An asparagine just short of the chain's end marks the edge of this site on MazF, the toxin of a bacterial toxin-antitoxin pair. Beside it lie a helix, a short strand and a loop with acidic residues, and facing them is a nanobody. Every structure and binding effect described here comes from computation, and none has been measured at the bench.

Target sequence: MSLPYHPKQGAIVICDFKGFVPPEMVKRRPAVIVSPRMRKREGLCTIVPLSTTPPKDIEAYHYKLFIDPVLPEPYNAEFHWVKADMVYTVSLDRLYLPFCGKDQGKRMYDKRIISRDDLVNIQQCILAGLGINA

Starting nanobody: QVQLVESGGGLVRPGGSLRLSCAASGSLLSNFVVGWYRQAPGKQRELVARIFPLGGTDYADSVKGRFTISRDNAKNAVYLQMNSLKPEDTAVYYCNAIKVGPDGEKYWGQGTQVTVSS

Computed backbone of the complex, before any changes:
């Protein structure tokens, strides 16, 4: 059900934000893993969530991520806005791979890693949201 | 106050090239996410390319491989090299700068016309 291990940096996962308080995320949403595995800090992962709702004004911390082929339903939009101003460190117990259905009785999952260019741009957006510049 | 002045627009045939420049006064662009937006008649303004303070770049899918954004901090300027231009690239191109930080101050240039036609 939840992930048994820290996913690779840049993996697309589903995060269950149940129990958070608005205006935090409170629903299940796709997210990108932005932290590497930290051997001295197990069971936690830092993520940024995705949304299909466009921002009214593009800010320095907004990034439009194209996802092709699309994720499984209900997350099957061609593009998602990375909310790099919403950096979360969450338990692995909140994280799941997108379920792709069954093939010959075997459960299949989307194990996609975003491109290095996308990951670098997301990291730049996180820095911008934190007010960090060169 | 930051002022942005675009230059380099013009009329070009399909397949041609143009280089847009955005020069800033009043502040150093090194602290800004600087981007080029374009707006064609009857369409919404769209992001074309961005460059971040640490050098990351971001492109619209429609221009990837054809356009290159770059920054020259010594000249306090940002450039958009536009190659393999298509009629669909016809638009007013605007320079935009968003200051990194809590207030997110935004500045826009006046725009420069790019027309791609036979």
């Amino acid at each position: 059900m939840s992930l048994p291990y820290h996913p690779k940096q840049g993996a697309i996962v589903i995060c269950d934000f149940k129990g958070f308080v608005p205006p935090e995320m409170v629903k299940r949403r796709p997210a990108v893993i932005v932290s590497p595995r930290m051997r001295k800090r197990e069971g936690l992962c830092t993520i940024v969530p995705l949304s299909t709702t466009p921002p009214k004004d593009i800010e320095a911390y907004h990034y439009k991520l194209f996802i092709d082929p699309v994720l499984p339903e209900p997350y099957n939009a061609e593009f998602h806005w990375v909310k790099a101003d919403m950096v979360y460190t969450v338990s692995l117990d909140r994280l799941y791979l997108p379920f792709c259905g069954k093939d010959q009785g075997k459960r299949m999952y989307d194990k996609r890693i975003i491109s290095r260019d996308d990951l670098v741009n997301i990291q730049q957006c996180i820095l911008a949201g934190l007010g960090i510049n060169a | 106050q930051v002022q942005l002045v675009e230059s380099g627009g013009g009329l070009v045939r399909p397949g041609g090239s143009l280089r847009l420049s955005c020069a800033a006064s009043g502040s150093l662009l090194s602290n800004f996410v600087v981007g080029w937006y374009r707006q064609a008649p009857g369409k919404q303004r769209e992001l074309v390319a961005r460059i971040f303070p640490l050098g990351g770049t971001d492109y619209a899918d429609s221009v990837k491989g054809r356009f290159t954004i770059s920054r020259d901090n010594a000249k306090n300027a940002v450039y958009l090299q536009m190659n393999s231009l298509k009629p669909e690239d016809t638009a007013v191109y605007y320079c935009n700068a968003i200051k990194v930080g809590p207030d997110g101050e935004k500045y826009w240039g006046q725009g420069t016309q790019v027309t791609v036609s036979s």

Numbering runs straight along each chain, without an antibody scheme. All swaps are in the nanobody, and each variant is compared with the parent sequence, the best design up to that point.

What does V100T do in CDR3? Prediction: it strengthens binding. Valine rests against target A128, G131 and N133. Threonine, nearly the same shape, still touches A128 and G131 and adds a hydrogen bond to N133, so its hydroxyl plausibly suits this partly polar spot. The swap enters the parent sequence.

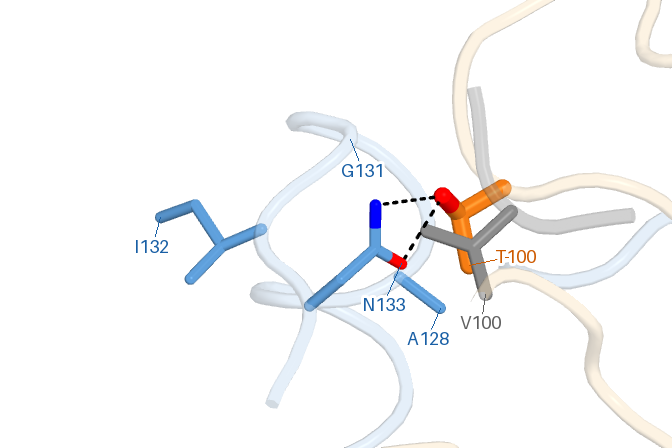
V100T near target A128, G131 and N133, with the old side chain gray, the new one orange and target residues blue. The close-ups each come from a single predicted structure, whose polar contacts are dashed; a bond that most other predictions lack is treated as absent in the text.

What about G101S, next door? Prediction: the variant is far less likely to bind, by the model. Glycine's backbone hydrogen-bonds to that of target A128, whereas with serine no reliable complex emerges. A side chain may hinder that close approach in this setting. Glycine stays.

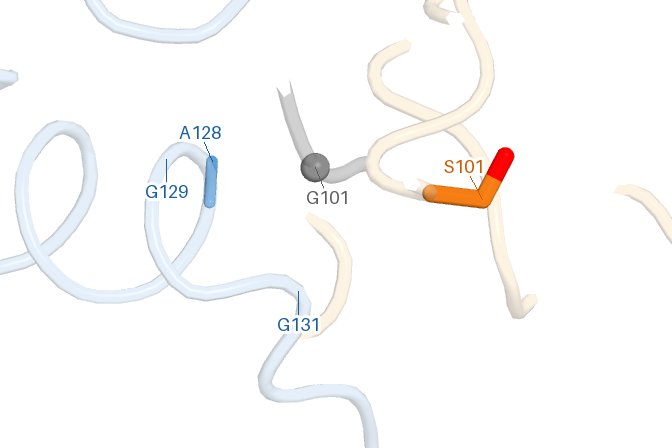
G101S laid onto the parent's pose, beside target A128, G129 and G131.

How does F52R/D58W/G101S fare? Prediction: it ranks better. In CDR2, R52 keeps phenylalanine's contact with target Q124 and C125, and its polar tip reaches the backbones of A60 and A134. Where aspartate touched target Y63, W58 lies against both Y63 and K64 and hydrogen-bonds to the K64 backbone. S101 has no consistent partner. The CDR2 pair seems to compensate for a serine that was harmful alone, though we cannot divide the credit. All three swaps carry forward.

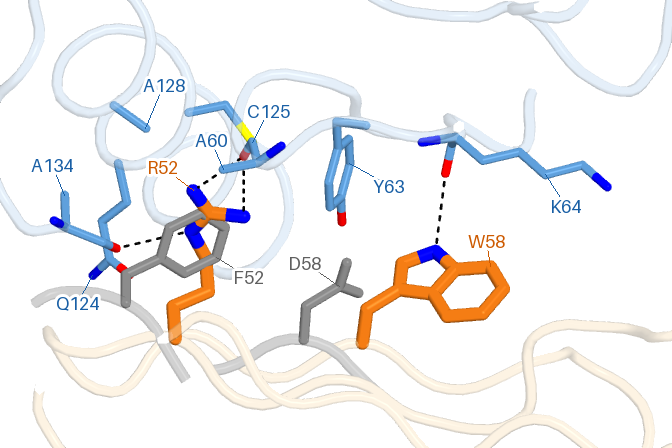
F52R and D58W among target A60, Y63, K64, Q124, C125 and A134.

What happens with R50Q in CDR2? Prediction: the swap is about neutral. Arginine hydrogen-bonds to the backbones of target E59 and H62, while the shorter glutamine makes no lasting contact, and binder W58 slips off target K64. Those interactions apparently matter less than they look. The parent keeps R50.

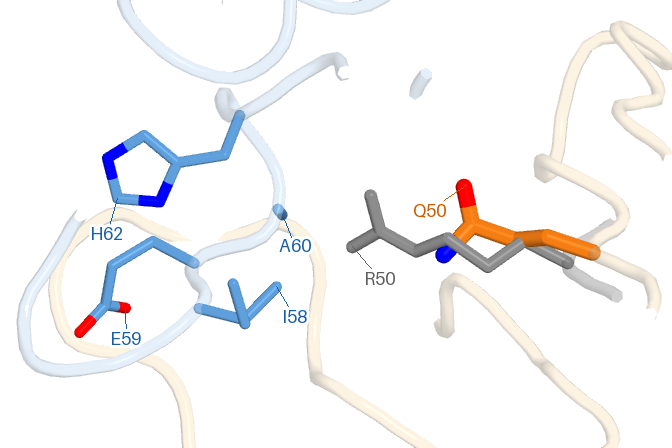
R50Q opposite target E59, A60 and H62.

And G56E, in the same loop? Prediction: binding is severely impaired. Glycine's backbone hydrogen-bonds to Q124 on the target helix, but the glutamate variant has no dependable docked position. A long, charged side chain may fit poorly so near the helix. It is dropped.

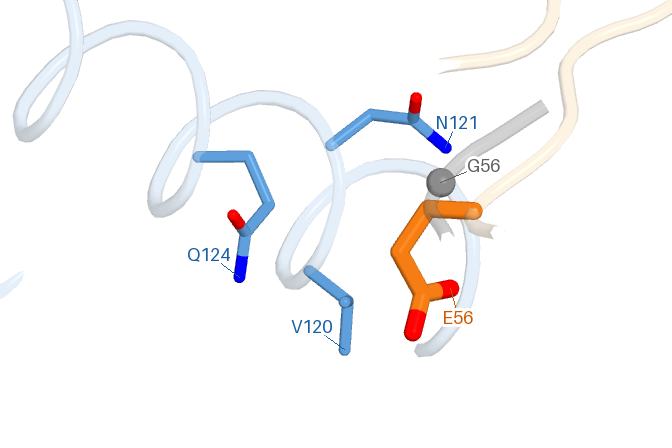
G56E beside target V120, N121 and Q124.

What follows from N31R/R52K/G55N? Prediction: the combination is strongly deleterious, and the model cannot place it with confidence. In the parent, N31 of CDR1 hydrogen-bonds to target N133, R52 links A60 with A134, and G55 only grazes Q124. Lysine retains the charge but lacks arginine's broad hydrogen-bonding head, which is one possible cause among three swaps. None is kept.

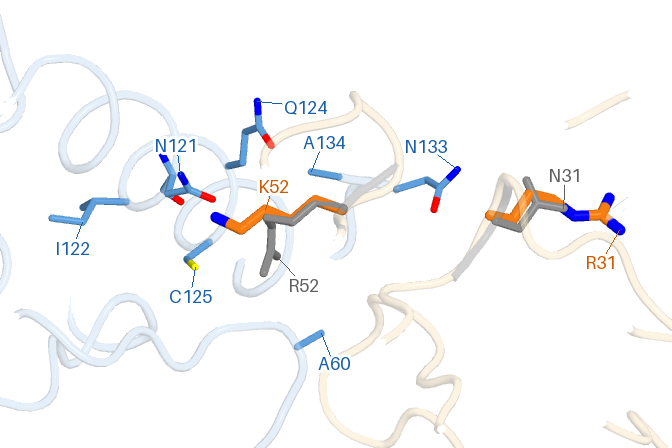
R52K and N31R laid onto the parent's pose, near target A60, Q124, C125, N133 and A134.

Where does G56A/T57Y/G104A land? Prediction: it ranks roughly level with the parent, which stays. A56 preserves the backbone bond to target Q124 and also touches N121, so a methyl group can fit here. Y57 bonds to N121 through its backbone just as threonine did, and A104 loses glycine's faint touch on target E59. Elsewhere, new hydrogen bonds from CDR3 may offset lost ones from binder N31 and L54.

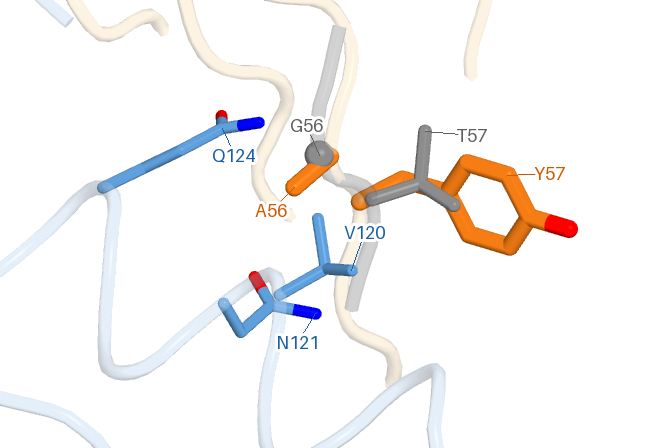
G56A and T57Y against target V120, N121 and Q124.

What is the effect of T100W? Prediction: it weakens binding sharply. Threonine's hydrogen bond to target N133 gives way to a large ring that touches Q124, L127, A128 and N133 and bonds to the Q124 backbone. Meanwhile binder R52 shifts toward target H62 and N121, losing C125 and its bond to A134, and binder P53 leaves N133. The bulk seems to gain its contacts by disturbing CDR2. Threonine remains.

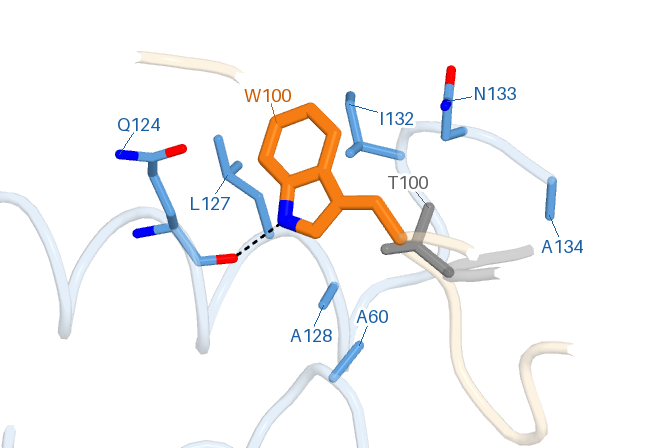
T100W among target Q124, L127, A128 and N133.

How about N31P in CDR1? Prediction: it is beneficial. Proline rests on target N133 where asparagine hydrogen-bonded to it. Binder T100 switches its bond from N133 to the A128 backbone, and binder K106 loses one to the backbone of target I58. These exchanges do not explain the gain, though proline may stiffen the loop in a useful shape. P31 joins the parent sequence.

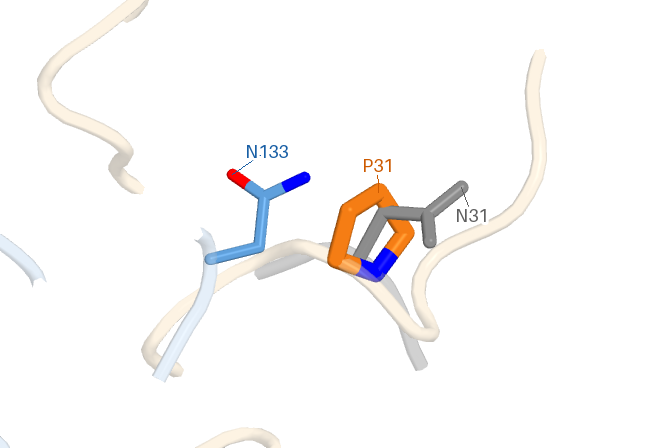
N31P next to target N133.

What does the model make of R52V? Prediction: the variant ranks far worse, with no convincing bound arrangement. A short, branched hydrocarbon can supply neither arginine's bonds to the target A60 and A134 backbones nor, presumably, its reach along Q124 and C125. Arginine is retained.

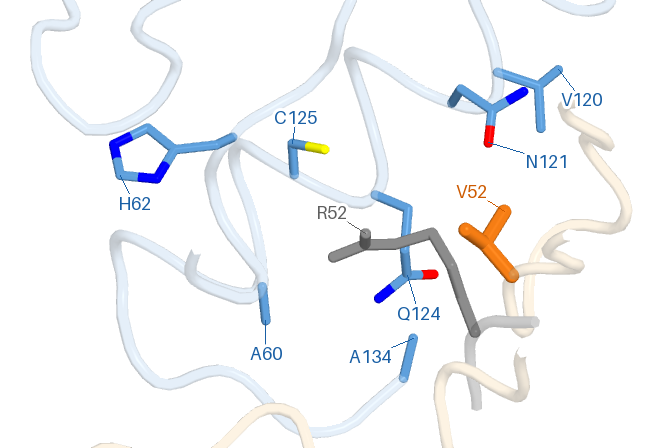
R52V facing target A60, Q124, C125 and A134.

Now, what of R50L/G56S/K106H? Prediction: binding is greatly weakened, and no trustworthy complex forms. The swaps affect R50's bonds to the target loop, G56's approach to Q124, and the salt bridge from K106 to target E59. Since R50Q was tolerated, losing arginine's bonds is unlikely to be the whole story, but the cause is not isolated. The parent stands.

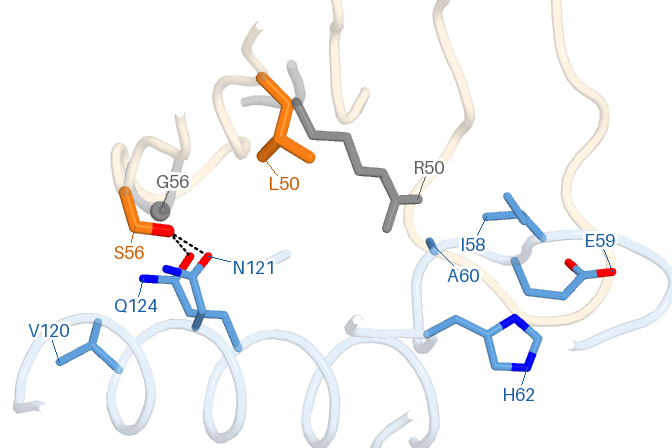
G56S and R50L near target E59, H62, N121 and Q124.

How does W58Y/T100K/K106R compare? Prediction: it is much less likely to bind, by the model, which finds no firm placement. Tyrosine offers target Y63 and K64 a smaller ring, lysine puts a long charged chain where threonine met A128, and arginine reshapes the partner of target E59. Crowding at position 100 would echo T100W, but any of them could contribute. All are discarded.

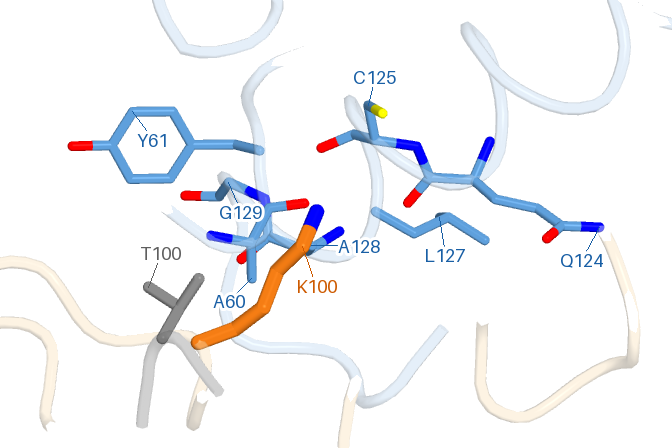
T100K laid onto the parent's pose, near target Q124, L127 and A128.

What comes of P31V/P53V/T57F? Prediction: it impairs binding. V31 only brushes target N133, on which proline rested. V53 still meets N133 and A134, and F57 keeps the backbone bond to N121, but binder V33 loses target A60. Removing the prolines may loosen the loops, although the swaps are not separated. The parent is unchanged.

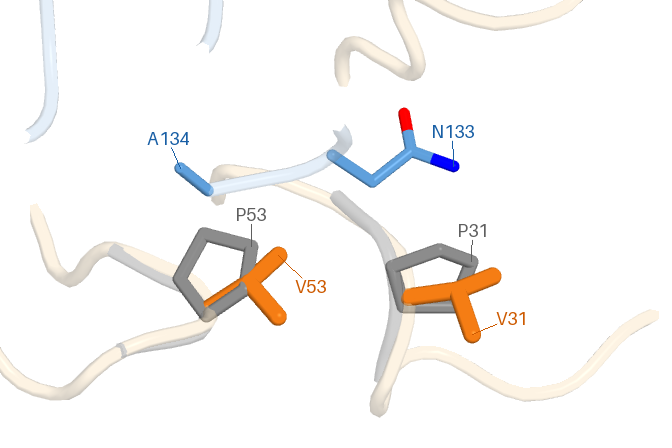
P53V and P31V beside target N133 and A134.

What about I98V in CDR3? Prediction: binding is essentially unchanged. Isoleucine touches target E59 and A60, and valine, a carbon shorter, reaches only A60. Binder K106 gains a salt bridge to target D57, perhaps making up the difference. The parent keeps isoleucine.

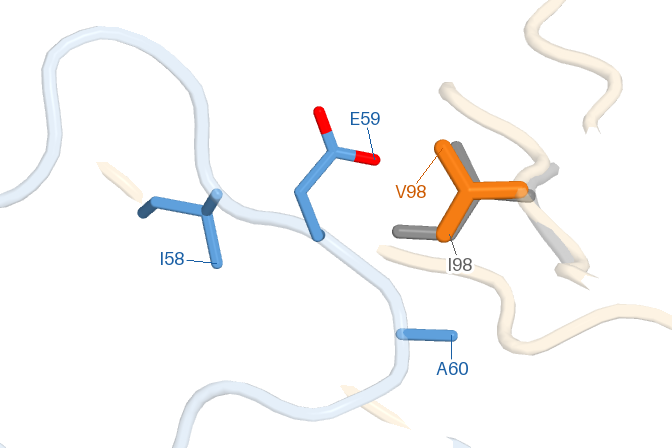
I98V near target I58, E59 and A60.

How does P53K play out in CDR2? Prediction: it is highly deleterious. Proline lies against target N133 and A134, while the lysine variant cannot be positioned reliably. Valine kept those contacts, so the trouble may be lysine's length and charge as well as the lost rigidity. Proline stays.

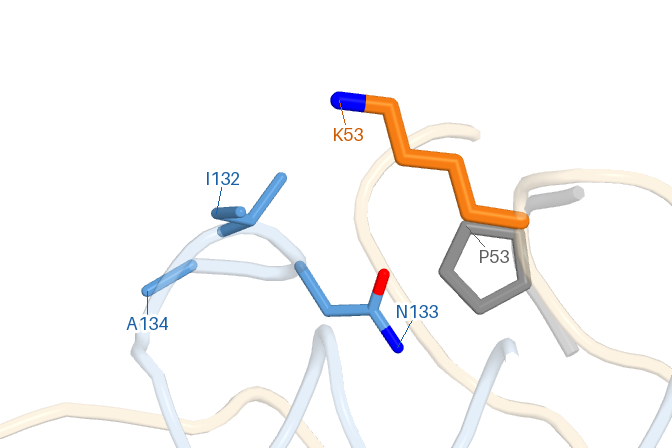
P53K by target I132, N133 and A134.

What if we make P31N/R52F/T100V, restoring three starting residues? Prediction: the variant ranks much worse. N31 still touches target N133, and V100 touches A128 without threonine's hydrogen bond. F52 lies against target Y63, N121, Q124 and C125 but cannot bond to A60 or A134. Binder P53 loses the target's tail, and G56 its bond to Q124. With W58 and S101 still present, W58 evidently cannot sustain the gains by itself. The reversions are set aside.

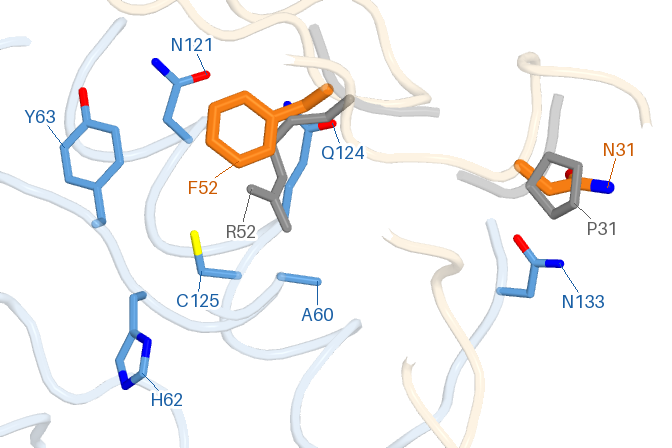
R52F and P31N near target Y63, N121, Q124, C125 and N133.

And K99F in CDR3? Prediction: it weakens binding greatly. Lysine hardly meets target A60 and N133. Phenylalanine settles against N133, but binder P31 and P53 both lose that residue, and I98 loses A60. The ring appears to displace more useful contacts. Lysine is kept.

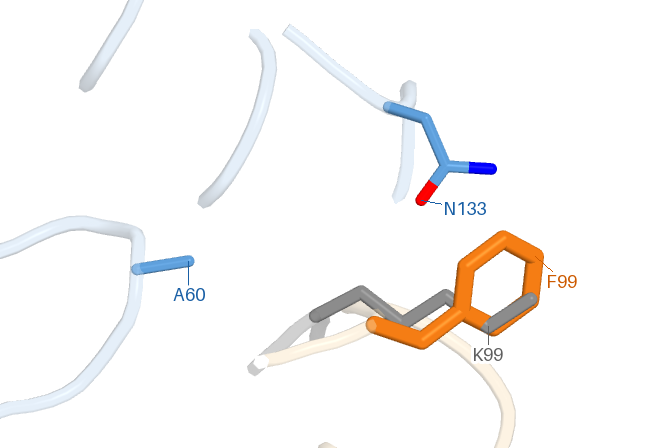
K99F near target A60 and N133.

The best design overall carries N31P/F52R/D58W/V100T/G101S. It ranks far better than the start, and its interface is predicted with confidence.

Final nanobody: QVQLVESGGGLVRPGGSLRLSCAASGSLLSPFVVGWYRQAPGKQRELVARIRPLGGTWYADSVKGRFTISRDNAKNAVYLQMNSLKPEDTAVYYCNAIKTSPDGEKYWGQGTQVTVSS

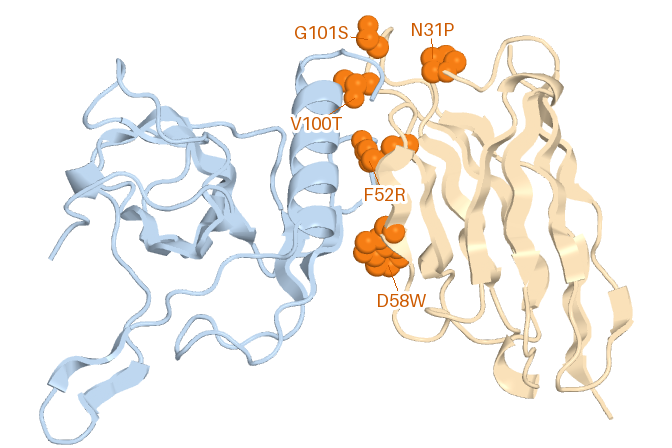
The final complex, with the target pale blue, the nanobody pale orange and side chains that differ from the start as orange spheres.

So what does this target want? The predictions favor an interface centered on CDR2. Arginine at binder position 52 lies along target Q124 and C125 and bonds to the A60 and A134 backbones. Tryptophan at 58 covers target Y63 and K64, though its contribution is never isolated. Compact prolines at 31 and 53 meet the tail around target N133, and a small, polar threonine at 100 suits A128.

Binder positions 56 and 57 hold the target helix through their backbones, with glycine or perhaps alanine fitting at 56. K106 pairs with target E59, while positions 50 and 98 tolerate glutamine and valine. The predictions disfavor valine at 52, lysine at 53, glutamate at 56, large rings at 99 or 100, and serine at 101 without the accompanying CDR2 swaps.